The nanobody covered a patch of a Staphylococcus DUF7166 domain-containing protein where a helix ran alongside a pair of strands. The helix presented glutamates and glutamines among a few hydrophobic side chains, while the strands offered aromatic rings, more charges and an exposed backbone edge.

Target sequence: MEQEQKDVIQDIYTTLGTTVGDKATEYEHHFKEGHNEWTETVDREQNLQAIIEWAIQQIENNFDGVK

Starting nanobody (VHH): EVQLVESGGGVVQPGRSLRLSCAASGFTISFYTMHWVRQAPGKGLEWIGNIYYNGNTNYNPSLKSLVTISRDDSTNTLYLQMNSLRAEDTAIYYCARRYITKGFEILAYWGKGTLVTVSS

Residues are numbered sequentially along each chain, without an antibody numbering scheme. At the start, the binder's CDR1 and CDR2 loops lay along the target helix between Glu45 and Glu60, and CDR3 reached from that helix to the strand at His29 to Lys32. All structures and binding outcomes here were predicted by a computer model, not measured. Each step mutated the incumbent, the best design so far, and was judged against it.

## Step 1: Y99A + F104W + E105D

In CDR3, Tyr99 had rested on target Gln57, and Phe104 on target His30, Lys32 and Glu37. Glu105 had hydrogen-bonded to target His29 and paired its backbone with the strand. Predicted affinity fell, and the starting design stayed. The model could not place the variant reliably, leaving the cause open.

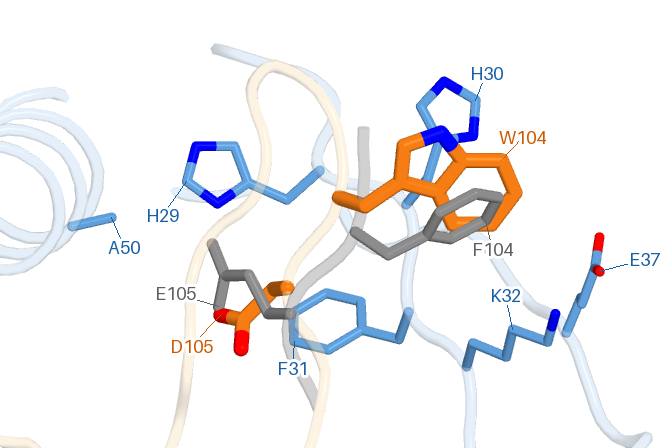
E105D and F104W near target His29 to Lys32 and Glu37, with old side chains in gray, new ones in orange and target residues in blue. Each close-up shows one of several predicted models, with close polar atoms joined by dashes; a bond that most other predictions lack is treated as absent in the text.

## Step 2: Y32R + N58K + E105H

Binder Tyr32 had lain across the helix, hydrogen-bonding to target Glu60. Asn58 had no steady partner, and Glu105 sat against target His29 and Phe31. Predicted affinity rose, making this the incumbent.

Arg32 formed a salt bridge with Glu60, and Lys58 bonded to the backbone of target Thr41. His105 kept the strand pairing and the contact with both rings. Elsewhere, binder Tyr53 and Tyr99 gained hydrogen bonds, while a few other contacts lapsed. Added positive charge plausibly suited this acidic surface, though no single mutation could take the credit.

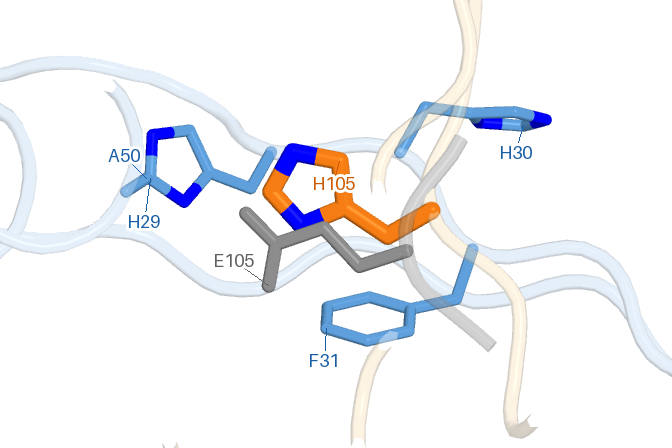
E105H beside target His29, His30, Phe31 and Ala50.

## Step 3: R32Y + Y52F + Y99E

Arg32 had paired with target Glu60, Tyr52 in CDR2 had hydrogen-bonded to target Glu40, and Tyr99 to target Asn61. Predicted binding was greatly reduced, and the mutations were dropped. No dependable complex emerged, but losing a salt bridge and a hydroxyl while adding an acid near an acidic helix could all have hurt.

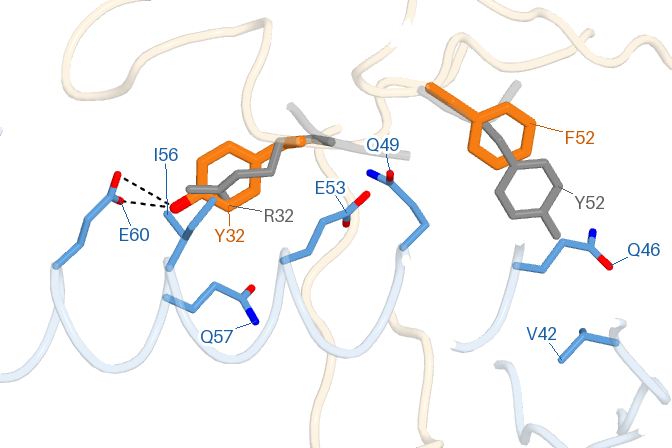
R32Y and Y52F with target Gln46, Gln49, Glu53 and Glu60.

## Step 4: Y53S + R98V + L107K

Binder Tyr53 had contacted target Glu45 and Gln49, Arg98 had formed a salt bridge with target Glu53, and the Leu107 backbone had bonded to target Glu33. By the model, the variant was far less likely to bind, so the incumbent held. Its placement was uncertain, but valine could not supply arginine's charge or reach, which was one possible cause.

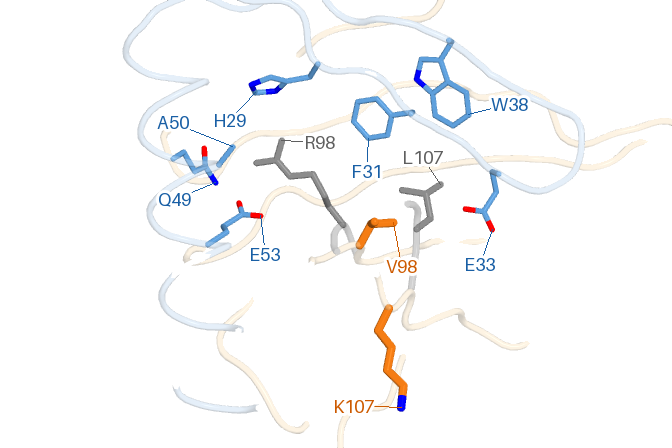
R98V and L107K, laid onto the earlier design's pose, near target Phe31, Glu33, Trp38 and Glu53.

## Step 5: F27Y + Y52S + N54K

Phe27 in CDR1 had made no lasting contact. In CDR2, Tyr52 had touched target Glu40, Gln46 and Gln49, and Asn54 had hydrogen-bonded to target Glu45. Predicted affinity decreased sharply, and nothing was kept. The new contacts could not be trusted, although serine was probably too short to span the surface that tyrosine had covered.

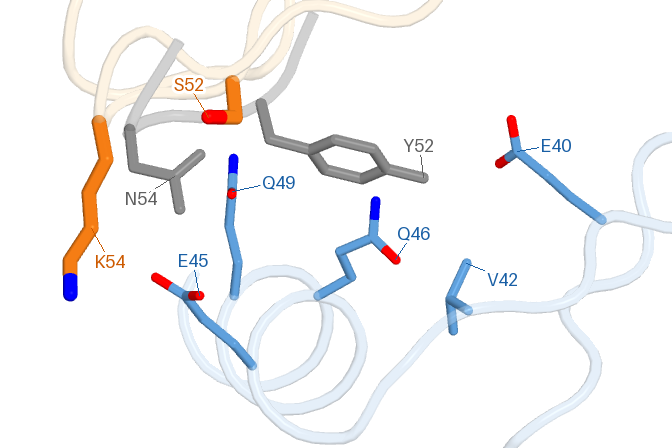
Y52S and N54K among target Glu40, Glu45, Gln46 and Gln49.

## Step 6: T33S + R97H + L107Y

Thr33 in CDR1 had hydrogen-bonded to target Gln49 and Glu53, Arg97 had grazed target Glu60, and Leu107 had held target Glu33 through its backbone. Predicted affinity was much lower, and the incumbent remained. The model found no convincing arrangement. The old contacts explained little, since serine retained a hydroxyl and tyrosine could offer the same backbone bond.

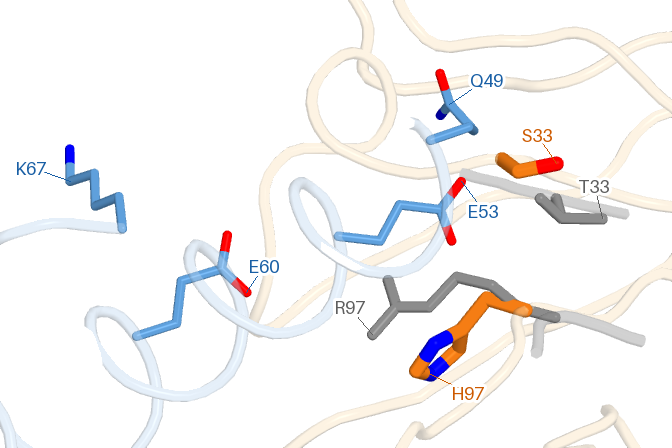
T33S and R97H with target Gln49, Glu53, Glu60 and Lys67.

## Step 7: R32Y + Y53F + H105N

Arg32 had bridged to target Glu60, Tyr53 had hydrogen-bonded to target Glu45, and His105 had leaned on target His29 and Phe31. Predicted affinity fell, and the variant was set aside without a reliable structure. Each mutation removed something potentially useful: a charge, a hydroxyl and a ring, respectively.

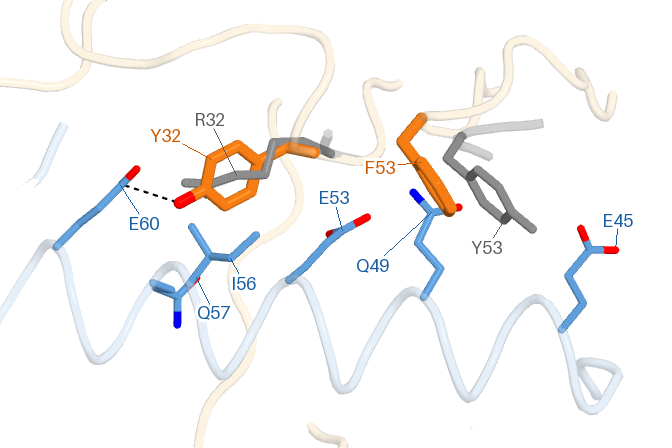
R32Y and Y53F along target Glu45, Gln49, Glu53 and Glu60.

## Step 8: F31H

The binder's own Phe31, in CDR1, had only brushed target Gln49 and Glu53. With histidine there, predicted binding was reduced, so phenylalanine stayed. The smaller, more polar ring still skimmed Glu53, and such faint contacts offered no clear explanation.

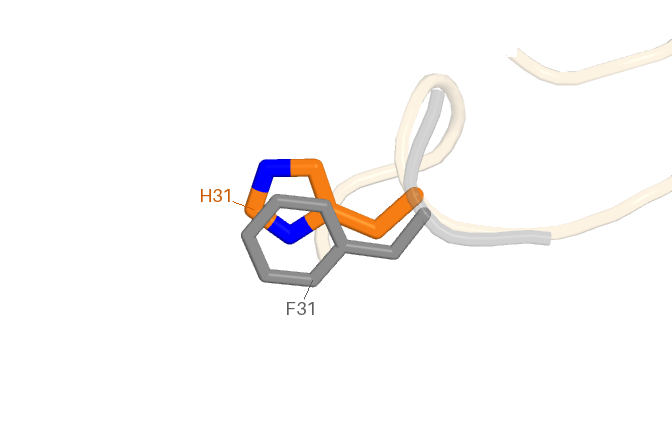
F31H on the binder, with no target residue close enough to draw.

## Step 9: H105N

Binder His105 had nestled against target His29 and Phe31 while its backbone paired with target His30 and Lys32. This mutation alone made predicted affinity fall steeply, and it was discarded. The model no longer settled on a binding geometry. Asparagine can mimic some of histidine's hydrogen bonding, so the loss suggested that the ring mattered, perhaps by steadying the paired backbone.

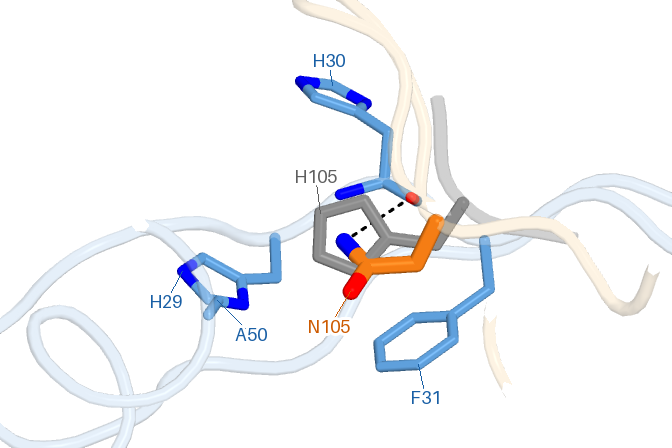
H105N next to target His29, His30, Phe31 and Ala50.

## Step 10: N56S + T57A + F104Y

Asn56 and Thr57 in CDR2 had lacked steady partners, while Phe104 had lain on target His30 and Lys32. Predicted affinity increased, and all three mutations were carried forward.

Ser56 lightly touched target Gln46, Ala57 still had no regular contact, and Tyr104 rested on Lys32. Binder Leu107 also gained contact with target Trp38. A subtle resettling of the loops may have helped, but the contacts did not single out a cause.

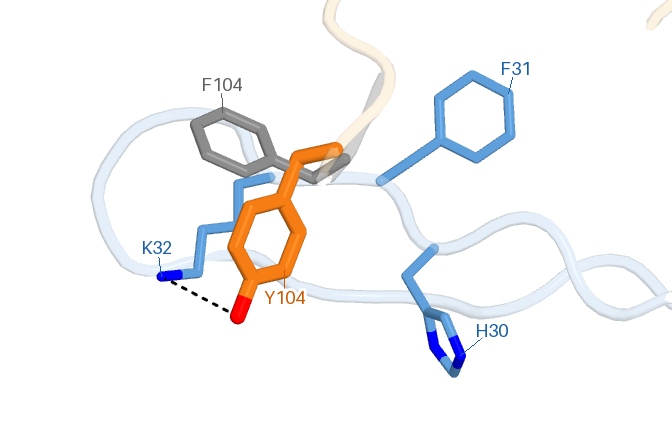
F104Y beside target His30, Phe31 and Lys32.

## Step 11: F31H

In the new incumbent, binder Phe31 had just a glancing contact with target Glu53. Predicted affinity was higher with histidine, which was kept. His31 made the same marginal contact, so the interface did not explain the gain. The contrast with step 8 suggested either a dependence on the surrounding sequence or variability in the prediction.

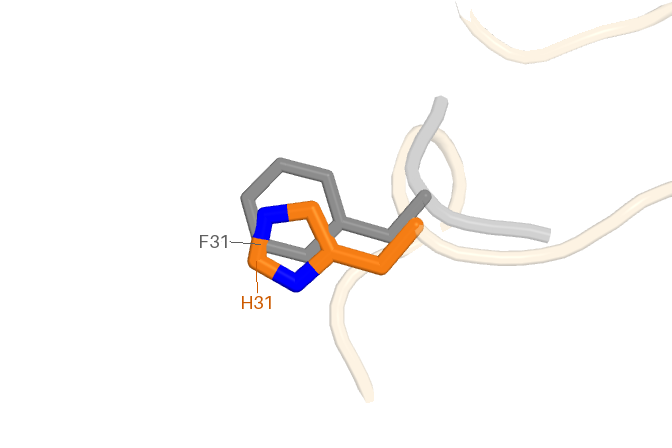
F31H on the binder, with no target residue near enough to appear.

## Step 12: R32N + T33R

These CDR1 neighbours had gripped the helix, Arg32 through target Glu60 and Thr33 through target Gln49 and Glu53. The model rated the variant much less likely to bind, and the incumbent stood. No trustworthy complex was available. Moving the arginine along by one residue may have broken the salt bridge while crowding a site suited to something small.

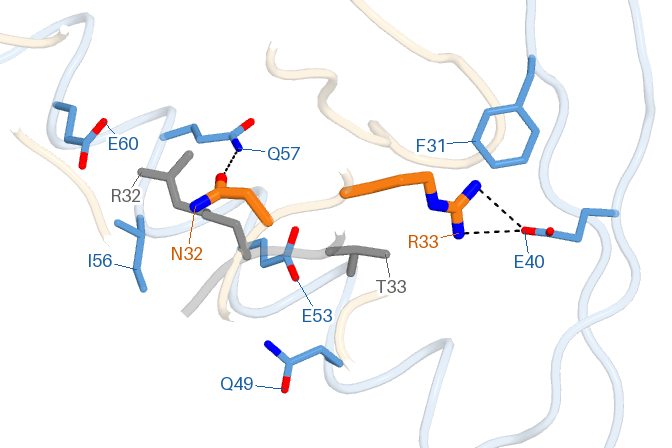
R32N and T33R facing target Gln49, Glu53, Gln57 and Glu60.

## Step 13: T33L + Y99Q

Thr33 had bonded to target Gln49 and Glu53, and Tyr99 had covered target Gln57 while bonding to target Asn61. Predicted affinity decreased, and neither mutation was retained.

Leu33 kept only the backbone bond to Glu53, and Gln99 touched Gln57 without the bond to Asn61. Binder Tyr52 and Lys58 also lost some packing. The missing hydrogen bonds were a likely cost, since leucine had no hydroxyl and glutamine had less reach than tyrosine.

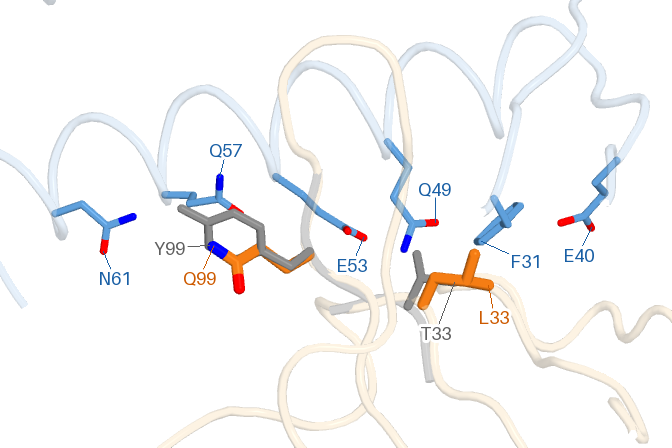
T33L and Y99Q with target Gln49, Glu53, Gln57 and Asn61.

## Step 14: H31Y + Y99F + L107D

Binder His31 had skimmed target Glu53, Tyr99 had bonded to target Asn61, and Leu107 had sat against target Glu33 and Trp38. Predicted binding was strongly reduced, leaving the incumbent in place. The variant's position was unresolved. Aspartate may have been repelled by Glu33, and phenylalanine lacked the hydroxyl to engage Asn61.

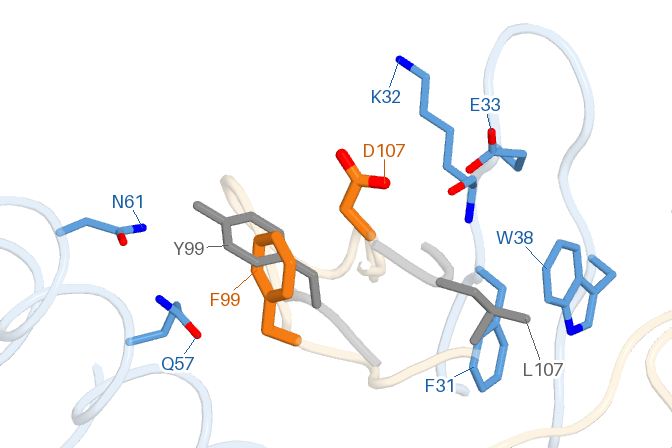
Y99F and L107D near target Glu33, Trp38, Gln57 and Asn61.

## Step 15: R98K + I106Q

Arg98 had stretched over target Phe31 and Ala50 and paired with target Glu53, whereas Ile106 had only grazed the strand. Predicted affinity was far lower, and the pair was rejected.

Lys98 still touched Phe31 but lost Ala50 and the salt bridge, while Gln106 stayed peripheral. This pointed toward position 98 without isolating it. Positive charge alone seemed a poor substitute for arginine's flat, hydrogen-bonding guanidinium group.

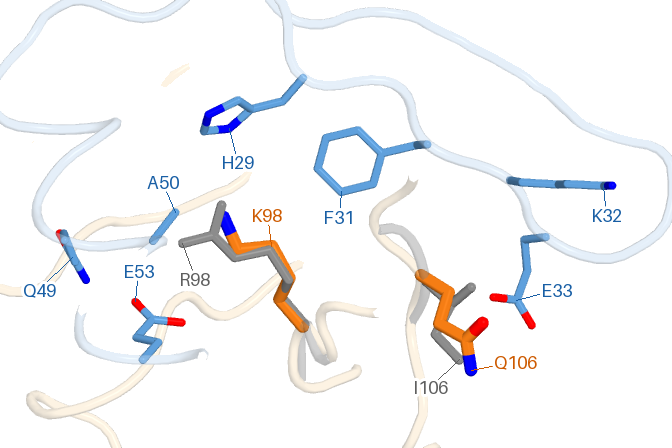
R98K and I106Q among target Phe31, Lys32, Glu33, Ala50 and Glu53.

## Step 16: Y53L + A108D

Binder Tyr53 had lain against target Glu45 and Gln49, hydrogen-bonding to both, and Ala108 had no consistent contact. Predicted binding improved, and this variant became the incumbent.

Leu53 kept the backbone bond to Gln49 and traded Glu45 for contact with target Glu53. Binder His31, Arg32 and Asn54 gained contacts with target Ile56, Gln57 and Gln49, respectively, though some others disappeared, including the Thr33 bond to Gln49. The smaller leucine may have let both loops reseat on the helix. Asp108 found no partner, but an indirect contribution remained possible.

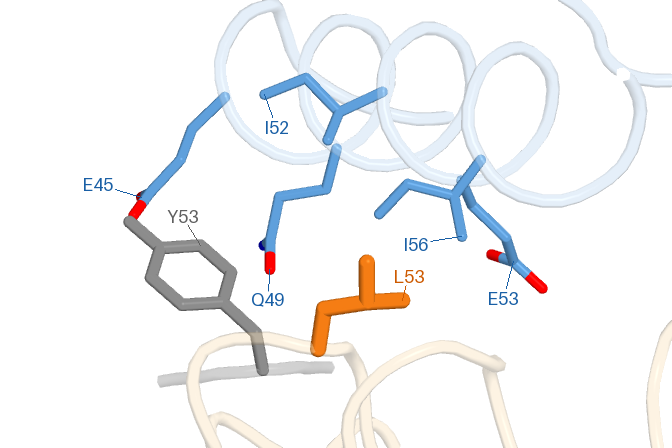
Y53L beside target Glu45, Gln49, Ile52, Glu53 and Ile56.

## Step 17: K58Q + I100M + H105Y

Lys58 had formed a salt bridge with target Glu40 and bonded to target Thr41. Ile100 had fitted against target Ala50, Glu53 and Trp54, and His105 against target His29 and Phe31. Predicted affinity fell a long way, so the incumbent was unchanged.

Gln58 lost both polar links, Met100 lost Ala50, and Tyr105 gave up His29 while bonding to Glu40. Binder Leu53 also lost its backbone bond. The new hydrogen bond apparently could not offset these combined losses.

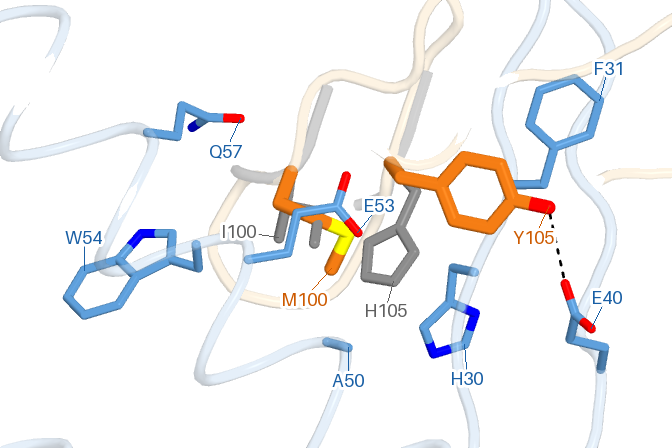
H105Y and I100M with target Phe31, Glu40, Ala50, Glu53 and Trp54.

## Step 18: H105W

Binder His105 had combined backbone pairing to the strand with contact to target His29 and Phe31. Tryptophan made the design less likely to bind, by the model, and histidine stayed.

Trp105 preserved those interactions and reached target Ala50, while binder Tyr104 gained contacts with target Phe31 and Glu37. The added contacts did not account for the decline, though fitting the bulkier ring may have strained the loop.

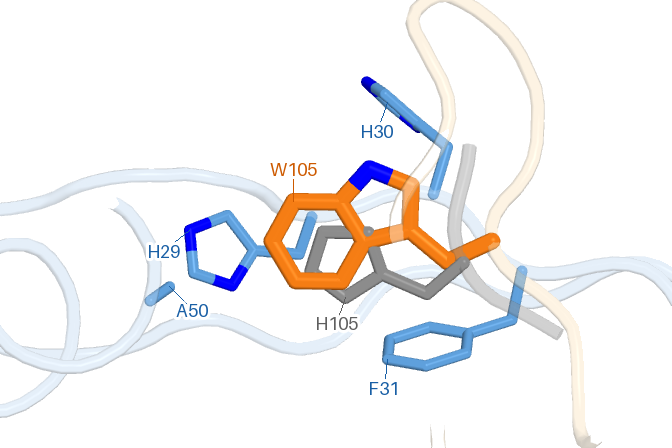
H105W against target His29, His30, Phe31 and Ala50.

## The resulting design

The best design overall came from step 16, with predicted affinity far higher than at the start. It carried F31H + Y32R + Y53L + N56S + T57A + N58K + F104Y + E105H + A108D, and its interface was modelled with confidence.

Final sequence: EVQLVESGGGVVQPGRSLRLSCAASGFTISHRTMHWVRQAPGKGLEWIGNIYLNGSAKYNPSLKSLVTISRDDSTNTLYLQMNSLRAEDTAIYYCARRYITKGYHILDYWGKGTLVTVSS

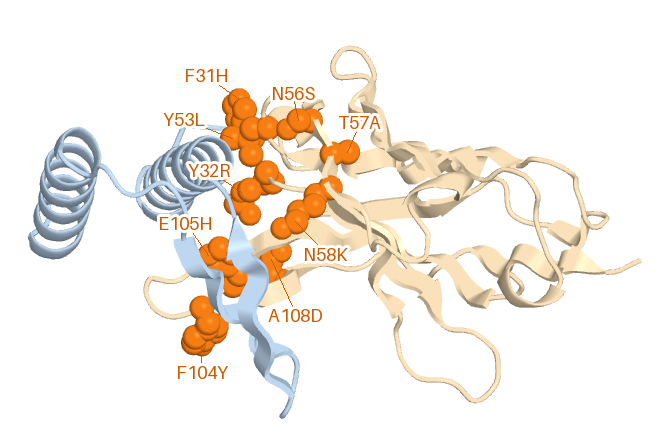
The whole final complex, with the target in pale blue, the binder in pale orange and side chains that differ from the start as orange spheres.

## What this target wants

The predictions favored basic side chains placed opposite the target's acids: binder Arg32 at Glu60, Lys58 at Glu40 and Arg98 at Glu53. Binder Lys102 also paired with target Asp11, but was never varied.

Around those charges, the favored binder had a small hydroxyl-bearing Thr33 at target Glu53, Tyr52 bonding to target Glu40, and Leu53 and Asn54 holding target Gln49. Its aromatic Tyr99 and branched Ile100 covered the helix around target Gln57 and Trp54. Most of these preferences came from grouped mutations and remained tentative.

Along the strand, the predictions favored backbone pairing through a compact ring at binder position 105, with aromatic Tyr104 beside it. Histidine outperformed both asparagine and tryptophan in single mutations. The changes to avoid, by the model, were replacing that ring, disrupting the salt bridges, enlarging position 33, and putting acids at positions 99 or 107, although only the first was tested alone.